# Replacements in an antibody Fv designed against a DUF433 protein

The target was a bacterial DUF433 domain-containing protein.

Target sequence: MDTSRSANEKQVVSRNPEVLSGELVFSGTRVPVQTLIDYLKAGETLDRFLEGFPTVTREQAEAYLDKTLQDADTHA

Starting VH and VL, each numbered sequentially along its chain: VH: QITLKESGPTLVKPTQTLTLTCTVSGFSLTRHGVHWIRQPPGKALEWLGVIEAIGTKDYNAAFMSRLTITKDNSKNQVVLTMNNMDPVDTATYYCARSDEEPLYFNYWGQGTLVTVSS VL: DIQMTQSPSSLSASVGDRVTITCKASQDIDQYVAWYQQKPGKAPKLLIYDASNRYTGVPDRFSGSGYGTDFTFTISSLQPEDIATYFCQQDFTLSFTFGQGTKLEIK

Co-folded model of the target and the binder:
Amino acid sequence: MDTSRSANEKQVVSRNPEVLSGELVFSGTRVPVQTLIDYLKAGETLDRFLEGFPTVTREQAEAYLDKTLQDADTHA
Amino acid sequence: QITLKESGPTLVKPTQTLTLTCTVSGFSLTRHGVHWIRQPPGKALEWLGVIEAIGTKDYNAAFMSRLTITKDNSKNQVVLTMNNMDPVDTATYYCARSDEEPLYFNYWGQGTLVTVSS
Amino acid sequence: DIQMTQSPSSLSASVGDRVTITCKASQDIDQYVAWYQQKPGKAPKLLIYDASNRYTGVPDRFSGSGYGTDFTFTISSLQPEDIATYFCQQDFTLSFTFGQGTKLEIK
């Protein structure tokens, strides 16, 4: 039933105004989305990232990655 | 067991470069960040900087112009380099481990006193 | 930088007393405060994180509370081995800053 969609429509990211750069963070956390990108660029797995940052759910991290692909598609 | 131990010179002259080594055991530097924190005699602790598990670094803005933190994962060593030492830099220097999140310092080395004097 | 101001700077109490130490942040830092014990000549030891969570192995007599700018650390029944300096630390933002400490003595 798609009422679970309203529970799944949480904002994936937000901005933390207390961070000097105004970095985008995973919603409900203090974890910058750039940290996920940095881990992946360093050759680490998503599982490794999630182990180190337990306030970020797999769903949030995957949703963010899916959103970046979607944004690239819509700009093509 | 998780341990951290600071080593290096205990006496440095003004203008010289301080190099301290933190040797760790019981955990991997690829899994946990290591911080440097100092305590001037009778004063509050001061956070200096961190090298994270994946090699990213952050420094206290007050020290970043003369501070470098590096590591060798295979040697279990984290190295602090601090240029242009001054007598006000006299302090006990600690290395400490945190988890990436939440960030608190749950394991500390015993510290090493570094005196900067002529 | 976020200033962490502790009070009192020192205190003297008897075994069995309830001891309260406060820490005030210069801005709202939610619950992002840790409390440490530092015995003479030793490295700090983590007691409390996220304002109120006891770290593993820390005795029940140690507790913390607060949110926003005002934080409290309490020893419910002071023991002889609790002689130390206690200090708070904010972990809300870089550069993590520490309170100046409260020296606790047993009379």

Every structure and outcome here was computed, and none was confirmed by experiment.

## Trial 1: VH R31W, VH E100K and VL F92D

With VH R31W, VH E100K and VL F92D, the Fv was predicted to bind more weakly than the starting design, which was retained. Originally, VH Arg31 formed a salt bridge with target Glu51, VH Glu100 formed another with target Arg48, and VL Phe92 lay against target Glu18. The variant could not be placed reliably, but lost charge pairs and new like-charge neighbours were plausible causes.

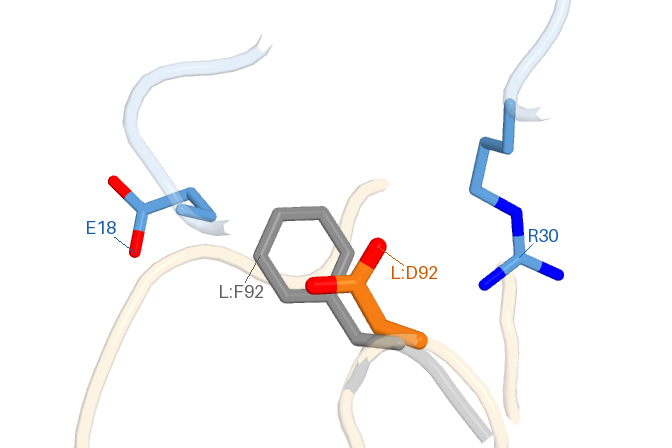
VL F92D is overlaid on the earlier pose, with the old side chain gray, the new one orange, and target Glu18 and Arg30 blue. These views use one predicted model apiece and draw its polar contacts as dashes; a bond that most other predictions lack is treated as absent in the text.

## Trial 2: VH P102S and VL T93I

VH P102S with VL T93I was predicted to bind much more tightly and became the best design so far. Neither proline nor serine at VH 102 touched the target steadily, while VL Ile93 only grazed target Leu20. However, VH Glu100 gained packing against target Tyr39, and VH Glu101 against target Val31. Removing the rigid proline may have let CDR-H3 settle closer, although the replacements were not tested separately.

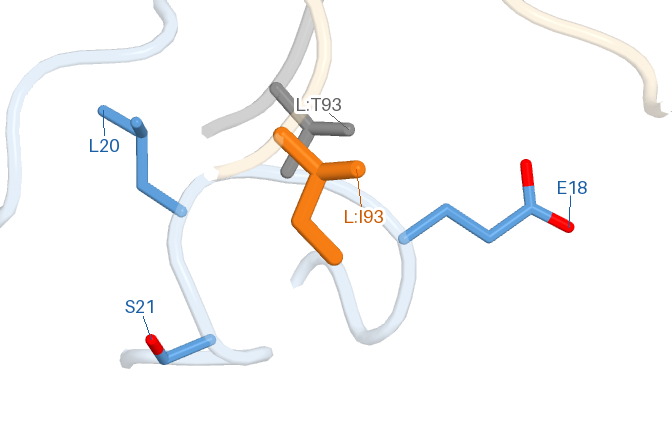
VL T93I is shown with target Glu18, Leu20 and Ser21.

## Trial 3: VH A53G, VH I54Q and VL Y32A

Combining VH A53G, VH I54Q and VL Y32A gave a variant predicted to bind much more weakly. VH Ile54, in CDR-H2, had rested on the target's helical Asp38, Tyr39 and Ala42, with VH Ala53 at the fringe, and VL Tyr32 had lain against target Arg30. No dependable pose emerged. Polar glutamine and small alanine probably substituted poorly for those packing surfaces.

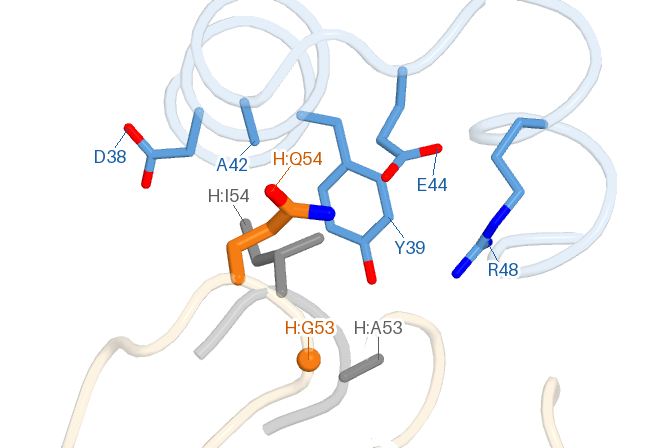
VH I54Q and A53G are overlaid on the earlier pose beside target Asp38, Tyr39, Ala42 and Arg48.

## Trial 4: VH I54V, VH L103Y and VL I93R

The Fv carrying VH I54V, VH L103Y and VL I93R was predicted to bind far more weakly. VH Val54 kept the helix contacts, VH Tyr103 and VL Arg93 leaned on target Leu20, and the arginine hydrogen-bonded to the backbone of target Pro17. Yet the pose moved, separating VH Glu100 from target Tyr39 and Arg48. That loss apparently outweighed the new contacts.

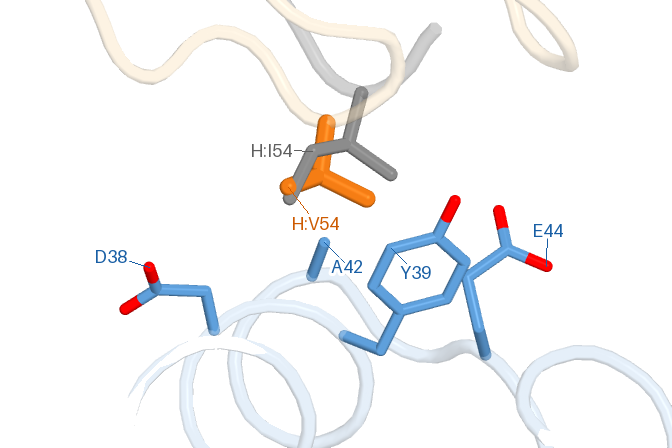
VH I54V appears beside target Asp38, Tyr39 and Ala42.

## Trial 5: VH F105L and VL I29V

After VH F105L and VL I29V, the design was predicted to bind more tightly, and both replacements were carried forward. Neither position, in CDR-H3 and CDR-L1 respectively, made steady target contact before or after. The contacts therefore did not explain why these smaller hydrophobic side chains were favored together.

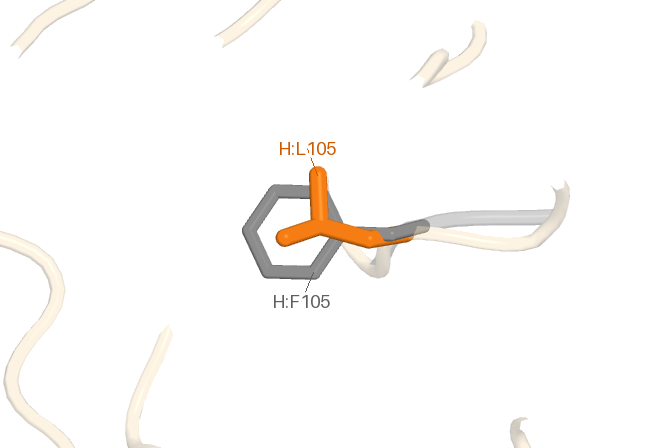
VH F105L is shown with no target residue near enough to draw.

## Trial 6: VH G55N and VH S102K

VH G55N with VH S102K was predicted to bind much more weakly than the best design so far. Neither original residue had a persistent target contact, and the variant's placement was uncertain. An indirect effect was possible: glycine permits unusual backbone turns, and lysine added bulk and positive charge beside the CDR-H3 glutamates.

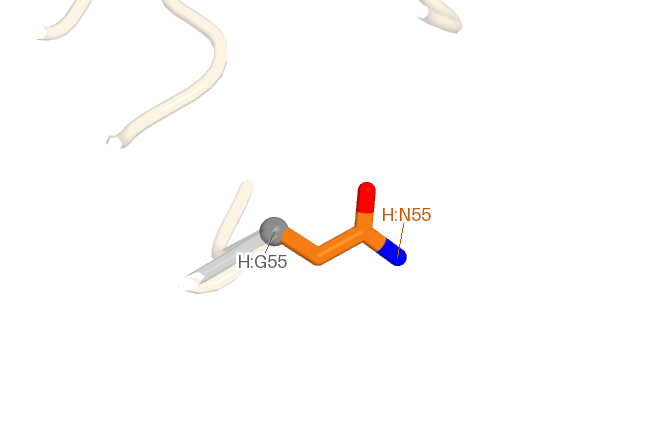
VH G55N is overlaid on the earlier pose, with no target residue in drawing range.

## Trial 7: VH T30L and VL D91Q

VH T30L and VL D91Q produced an Fv predicted to bind more weakly. Backbone hydrogen bonds survived, from VH 30 to target Arg48 and from VL 91 to target Arg30, as such bonds need no particular side chain. Neutral glutamine, however, lost the salt bridge that VL Asp91 had made from CDR-L3 to target Arg30, which was the likelier cost.

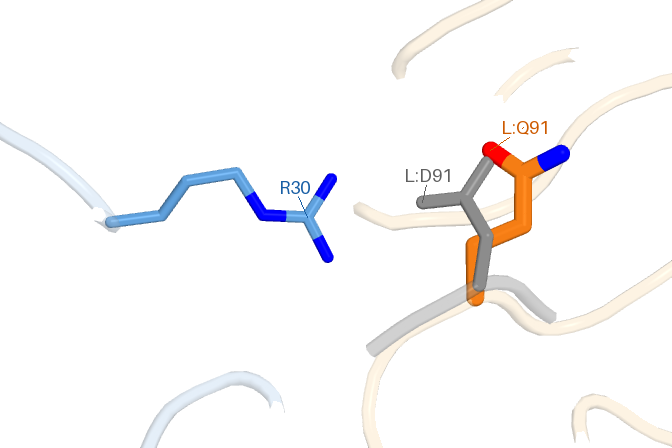
VL D91Q appears with target Arg30, the old binder overlaid on the new pose.

## Trial 8: VH E52Q, VH G55S and VH E101D

With E52Q, G55S and E101D in VH, the variant was predicted to bind far more weakly. VH Glu101 had lain along target Val31, Phe53, Pro54 and Thr55, hydrogen-bonding to Thr55 and, backbone to backbone, to target Gly52. Aspartate retained only the packing against target Phe53 and Pro54. It has the same charge but is one methylene shorter, suggesting that reach mattered. The CDR-H2 replacements made no steady contact but could have contributed indirectly.

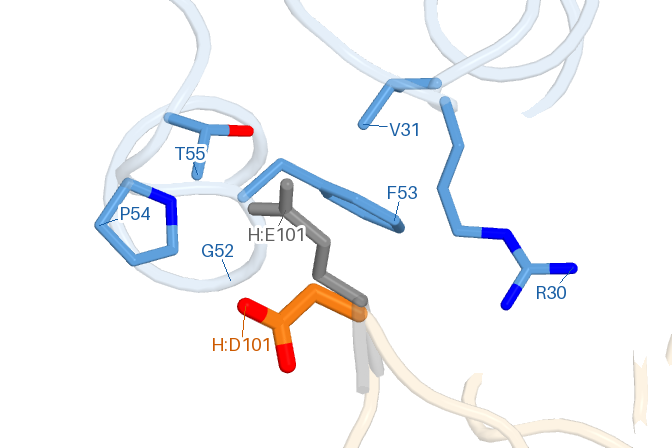
VH E101D is shown among target Val31, Gly52, Phe53, Pro54 and Thr55.

## Trial 9: VH R31D and VH I54M

The pairing of VH R31D and VH I54M was predicted to bind much more weakly. In CDR-H1, VH Arg31 had paired with target Glu51 while resting against target Arg48 despite their like charges. Aspartate might repel that glutamate, and flexible methionine might fit the helix less snugly than isoleucine, but no reliable pose was available to check either idea.

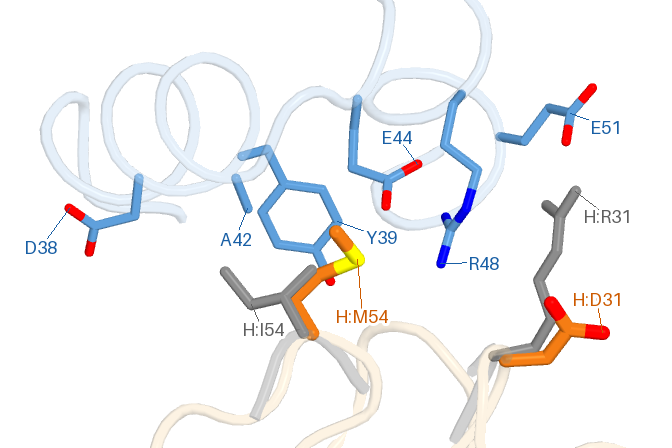
VH I54M and R31D are overlaid on the earlier pose near target Tyr39, Ala42, Arg48 and Glu51.

## Trial 10: VL Y55F and VL S95P

VL Y55F and VL S95P left predicted binding about the same and were not adopted. These CDR-L2 and CDR-L3 positions had no steady target contact in either design, consistent with their tolerance. VL Phe92 gained packing against target Val19 without evident benefit.

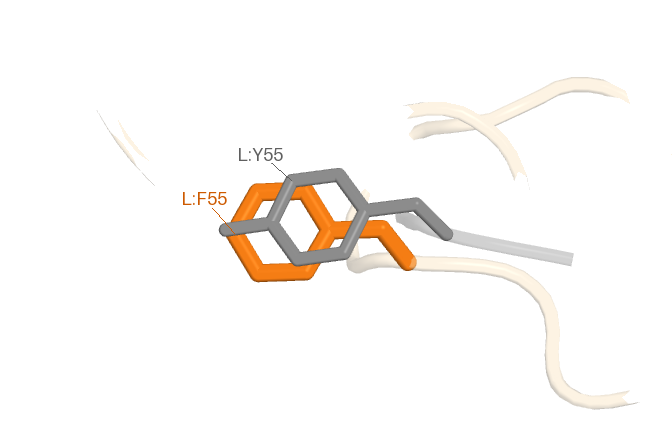
VL Y55F appears with no target residue close enough to include.

## Trial 11: VH A53E, VH E100Y and VL D30K

A variant bearing VH A53E, VH E100Y and VL D30K was predicted to bind far more weakly. Its position on the target was unresolved. VL Asp30 had sat near target Glu18, so lysine might have relieved repulsion. However, tyrosine could not reproduce the salt bridge from VH Glu100 to target Arg48, and glutamate may have crowded the spot where VH Ala53 had brushed target Tyr39 and Arg48.

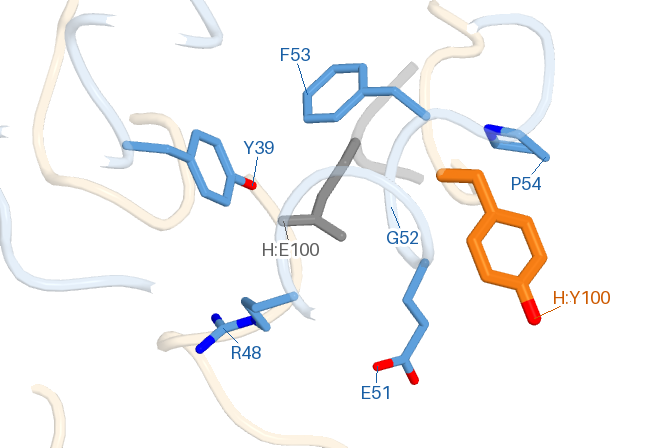
VH E100Y is shown with target Tyr39, Arg48, Gly52 and Phe53.

## Trial 12: VH G33V, VL L94I and VL S95P

Together, VH G33V, VL L94I and VL S95P gave an Fv predicted to bind more tightly, making it the best design so far. The pose shifted, but none of these residues engaged the target steadily, so direct contacts offered no explanation. Branched side chains and proline restrict backbone motion and may have shaped CDR-H1 and CDR-L3. VL S95P had brought no gain in trial 10, so it probably did not act alone.

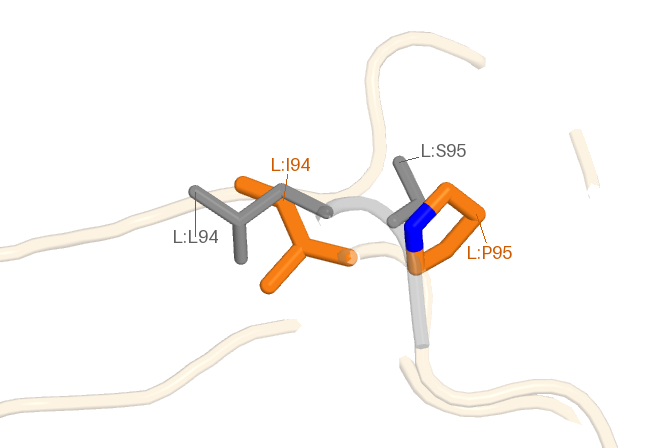
VL L94I and S95P are shown with no target residue in drawing range.

## Trial 13: VH R31F and VH E101Y

With VH R31F and VH E101Y, the Fv was predicted to bind much more weakly. No trustworthy pose resulted. Phenylalanine could not form the old salt bridge to target Glu51, and tyrosine was probably too bulky to reproduce glutamate's hydrogen bonds with target Thr55.

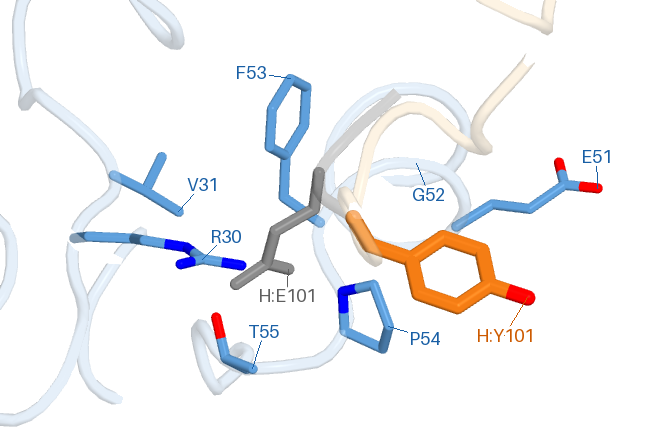
VH E101Y appears among target Val31, Phe53, Pro54 and Thr55.

## Trial 14: VH R31E and VH E101M

VH R31E plus VH E101M was predicted to bind far more weakly. The arrangement was uncertain, but in the old pose VH Glu31 would have faced the like charge of target Glu51. Methionine offered roughly glutamate's reach without its carboxylate, so it was unlikely to satisfy the hydrogen-bond donors of target Thr55.

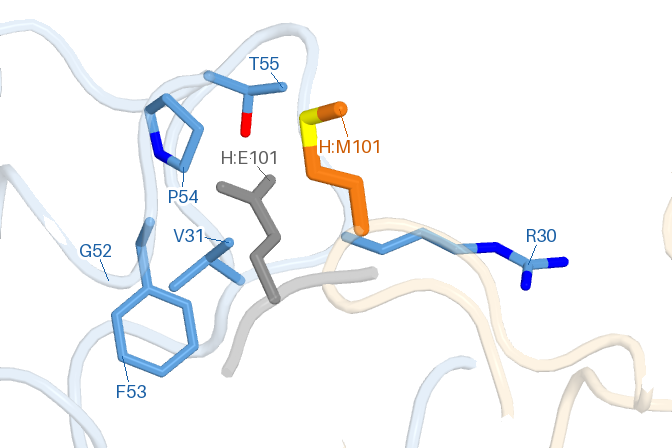
VH E101M is shown beside target Val31, Phe53 and Thr55.

## Trial 15: VH E100D and VH E101F

Introducing VH E100D and VH E101F yielded a design predicted to bind much more weakly. It could not be positioned with confidence. Aspartate kept the charge but may have fallen short of target Tyr39 and Arg48, while phenylalanine's ring had no polar group to offer target Thr55.

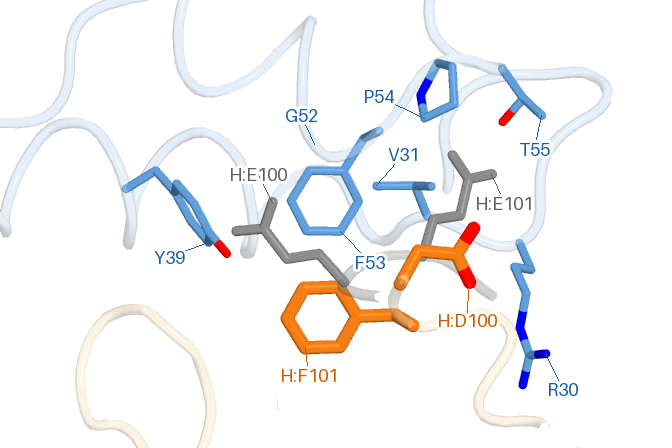
VH E101F and E100D are overlaid on the earlier pose near target Tyr39, Phe53 and Thr55.

## Trial 16: VL Y32F and VL F92E

The variant with VL Y32F and VL F92E was predicted to bind about as tightly as the best design so far, which stayed in place. In a shifted pose, VL Phe32 still lay against target Arg30, suggesting that the ring mattered more than the hydroxyl. VL Glu92 exchanged a backbone hydrogen bond to target Arg30 for a salt bridge, but sat near target Glu18. Attraction and repulsion may have cancelled.

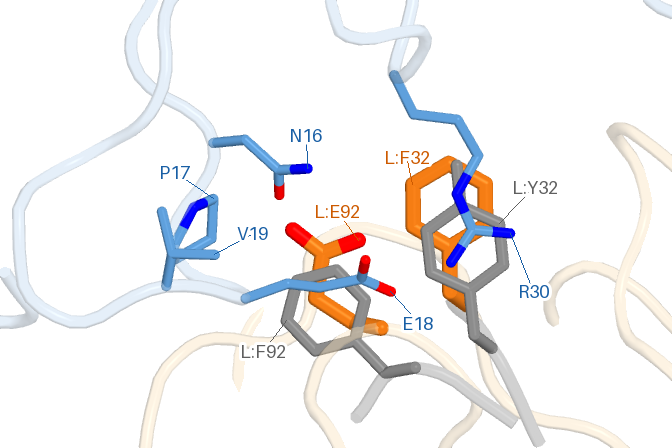
VL F92E and Y32F appear with target Glu18, Val19 and Arg30.

## Trial 17: VH I54L and VL Y32Q

After VH I54L and VL Y32Q, the Fv was predicted to bind more weakly. Leucine kept isoleucine's helix contacts, whereas VL Gln32 lost touch with target Arg30, making the missing ring the likelier cause. The pose moved and added contacts with target Arg15 and Asn16, which apparently did not compensate.

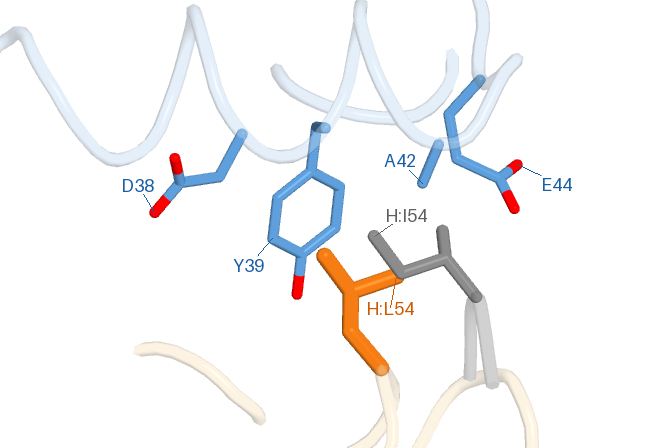
VH I54L is shown with target Asp38, Tyr39 and Ala42.

## Trial 18: VH E100Y and VH E101N

VH E100Y combined with VH E101N was predicted to bind far more weakly. The pose was poorly defined. Tyrosine removed the charge that had paired with target Arg48, and asparagine, like aspartate earlier, was probably too short to hydrogen-bond with target Thr55.

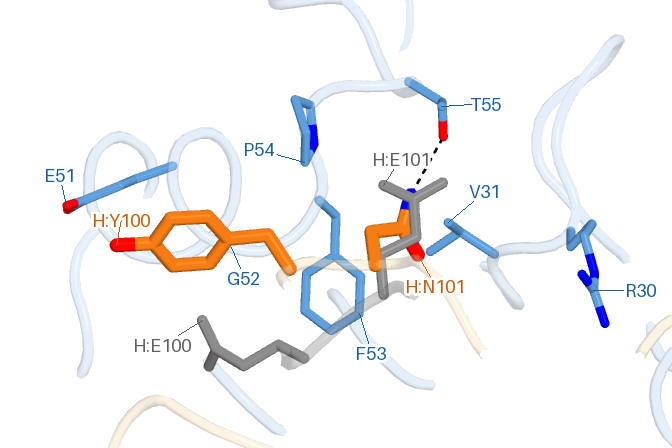
VH E101N and E100Y appear among target Val31, Gly52, Phe53 and Thr55.

## The overall best design and what the target favors

The design from trial 12 ranked highest and was predicted to bind much more tightly than the start. It carried G33V, P102S and F105L in VH, and I29V, T93I, L94I and S95P in VL.

Its sequences: VH: QITLKESGPTLVKPTQTLTLTCTVSGFSLTRHVVHWIRQPPGKALEWLGVIEAIGTKDYNAAFMSRLTITKDNSKNQVVLTMNNMDPVDTATYYCARSDEESLYLNYWGQGTLVTVSS VL: DIQMTQSPSSLSASVGDRVTITCKASQDVDQYVAWYQQKPGKAPKLLIYDASNRYTGVPDRFSGSGYGTDFTFTISSLQPEDIATYFCQQDFIIPFTFGQGTKLEIK

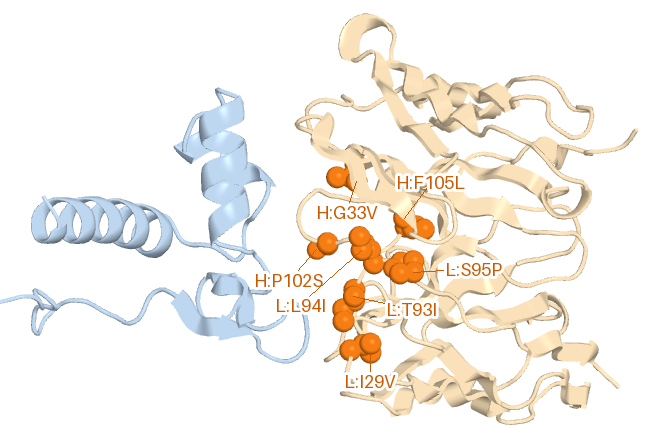
The whole complex shows the target in pale blue, the binder in pale orange, and side chains differing from the start as orange spheres.

The predictions favored glutamates at VH 100, facing target Tyr39 and Arg48, and VH 101, reaching target Thr55. Along the target's helices, they favored VH Arg31 opposite Glu51, a branched hydrophobic residue such as VH Ile54 against Asp38, Tyr39 and Ala42, and a backbone hydrogen bond from VH 30 to Arg48. Target Arg30, in a loop, was best served by an aromatic ring at VL 32 and a negative charge at VL 91. Because replacements always came in groups, these individual preferences remained inferences.

Predicted gains came from keeping those residues while adjusting nearby loop positions with little or no target contact. The predictions argued against shortening or neutralizing the CDR-H3 glutamates, removing the positive charge at VH 31 or the ring at VL 32, and trading central contacts for peripheral ones.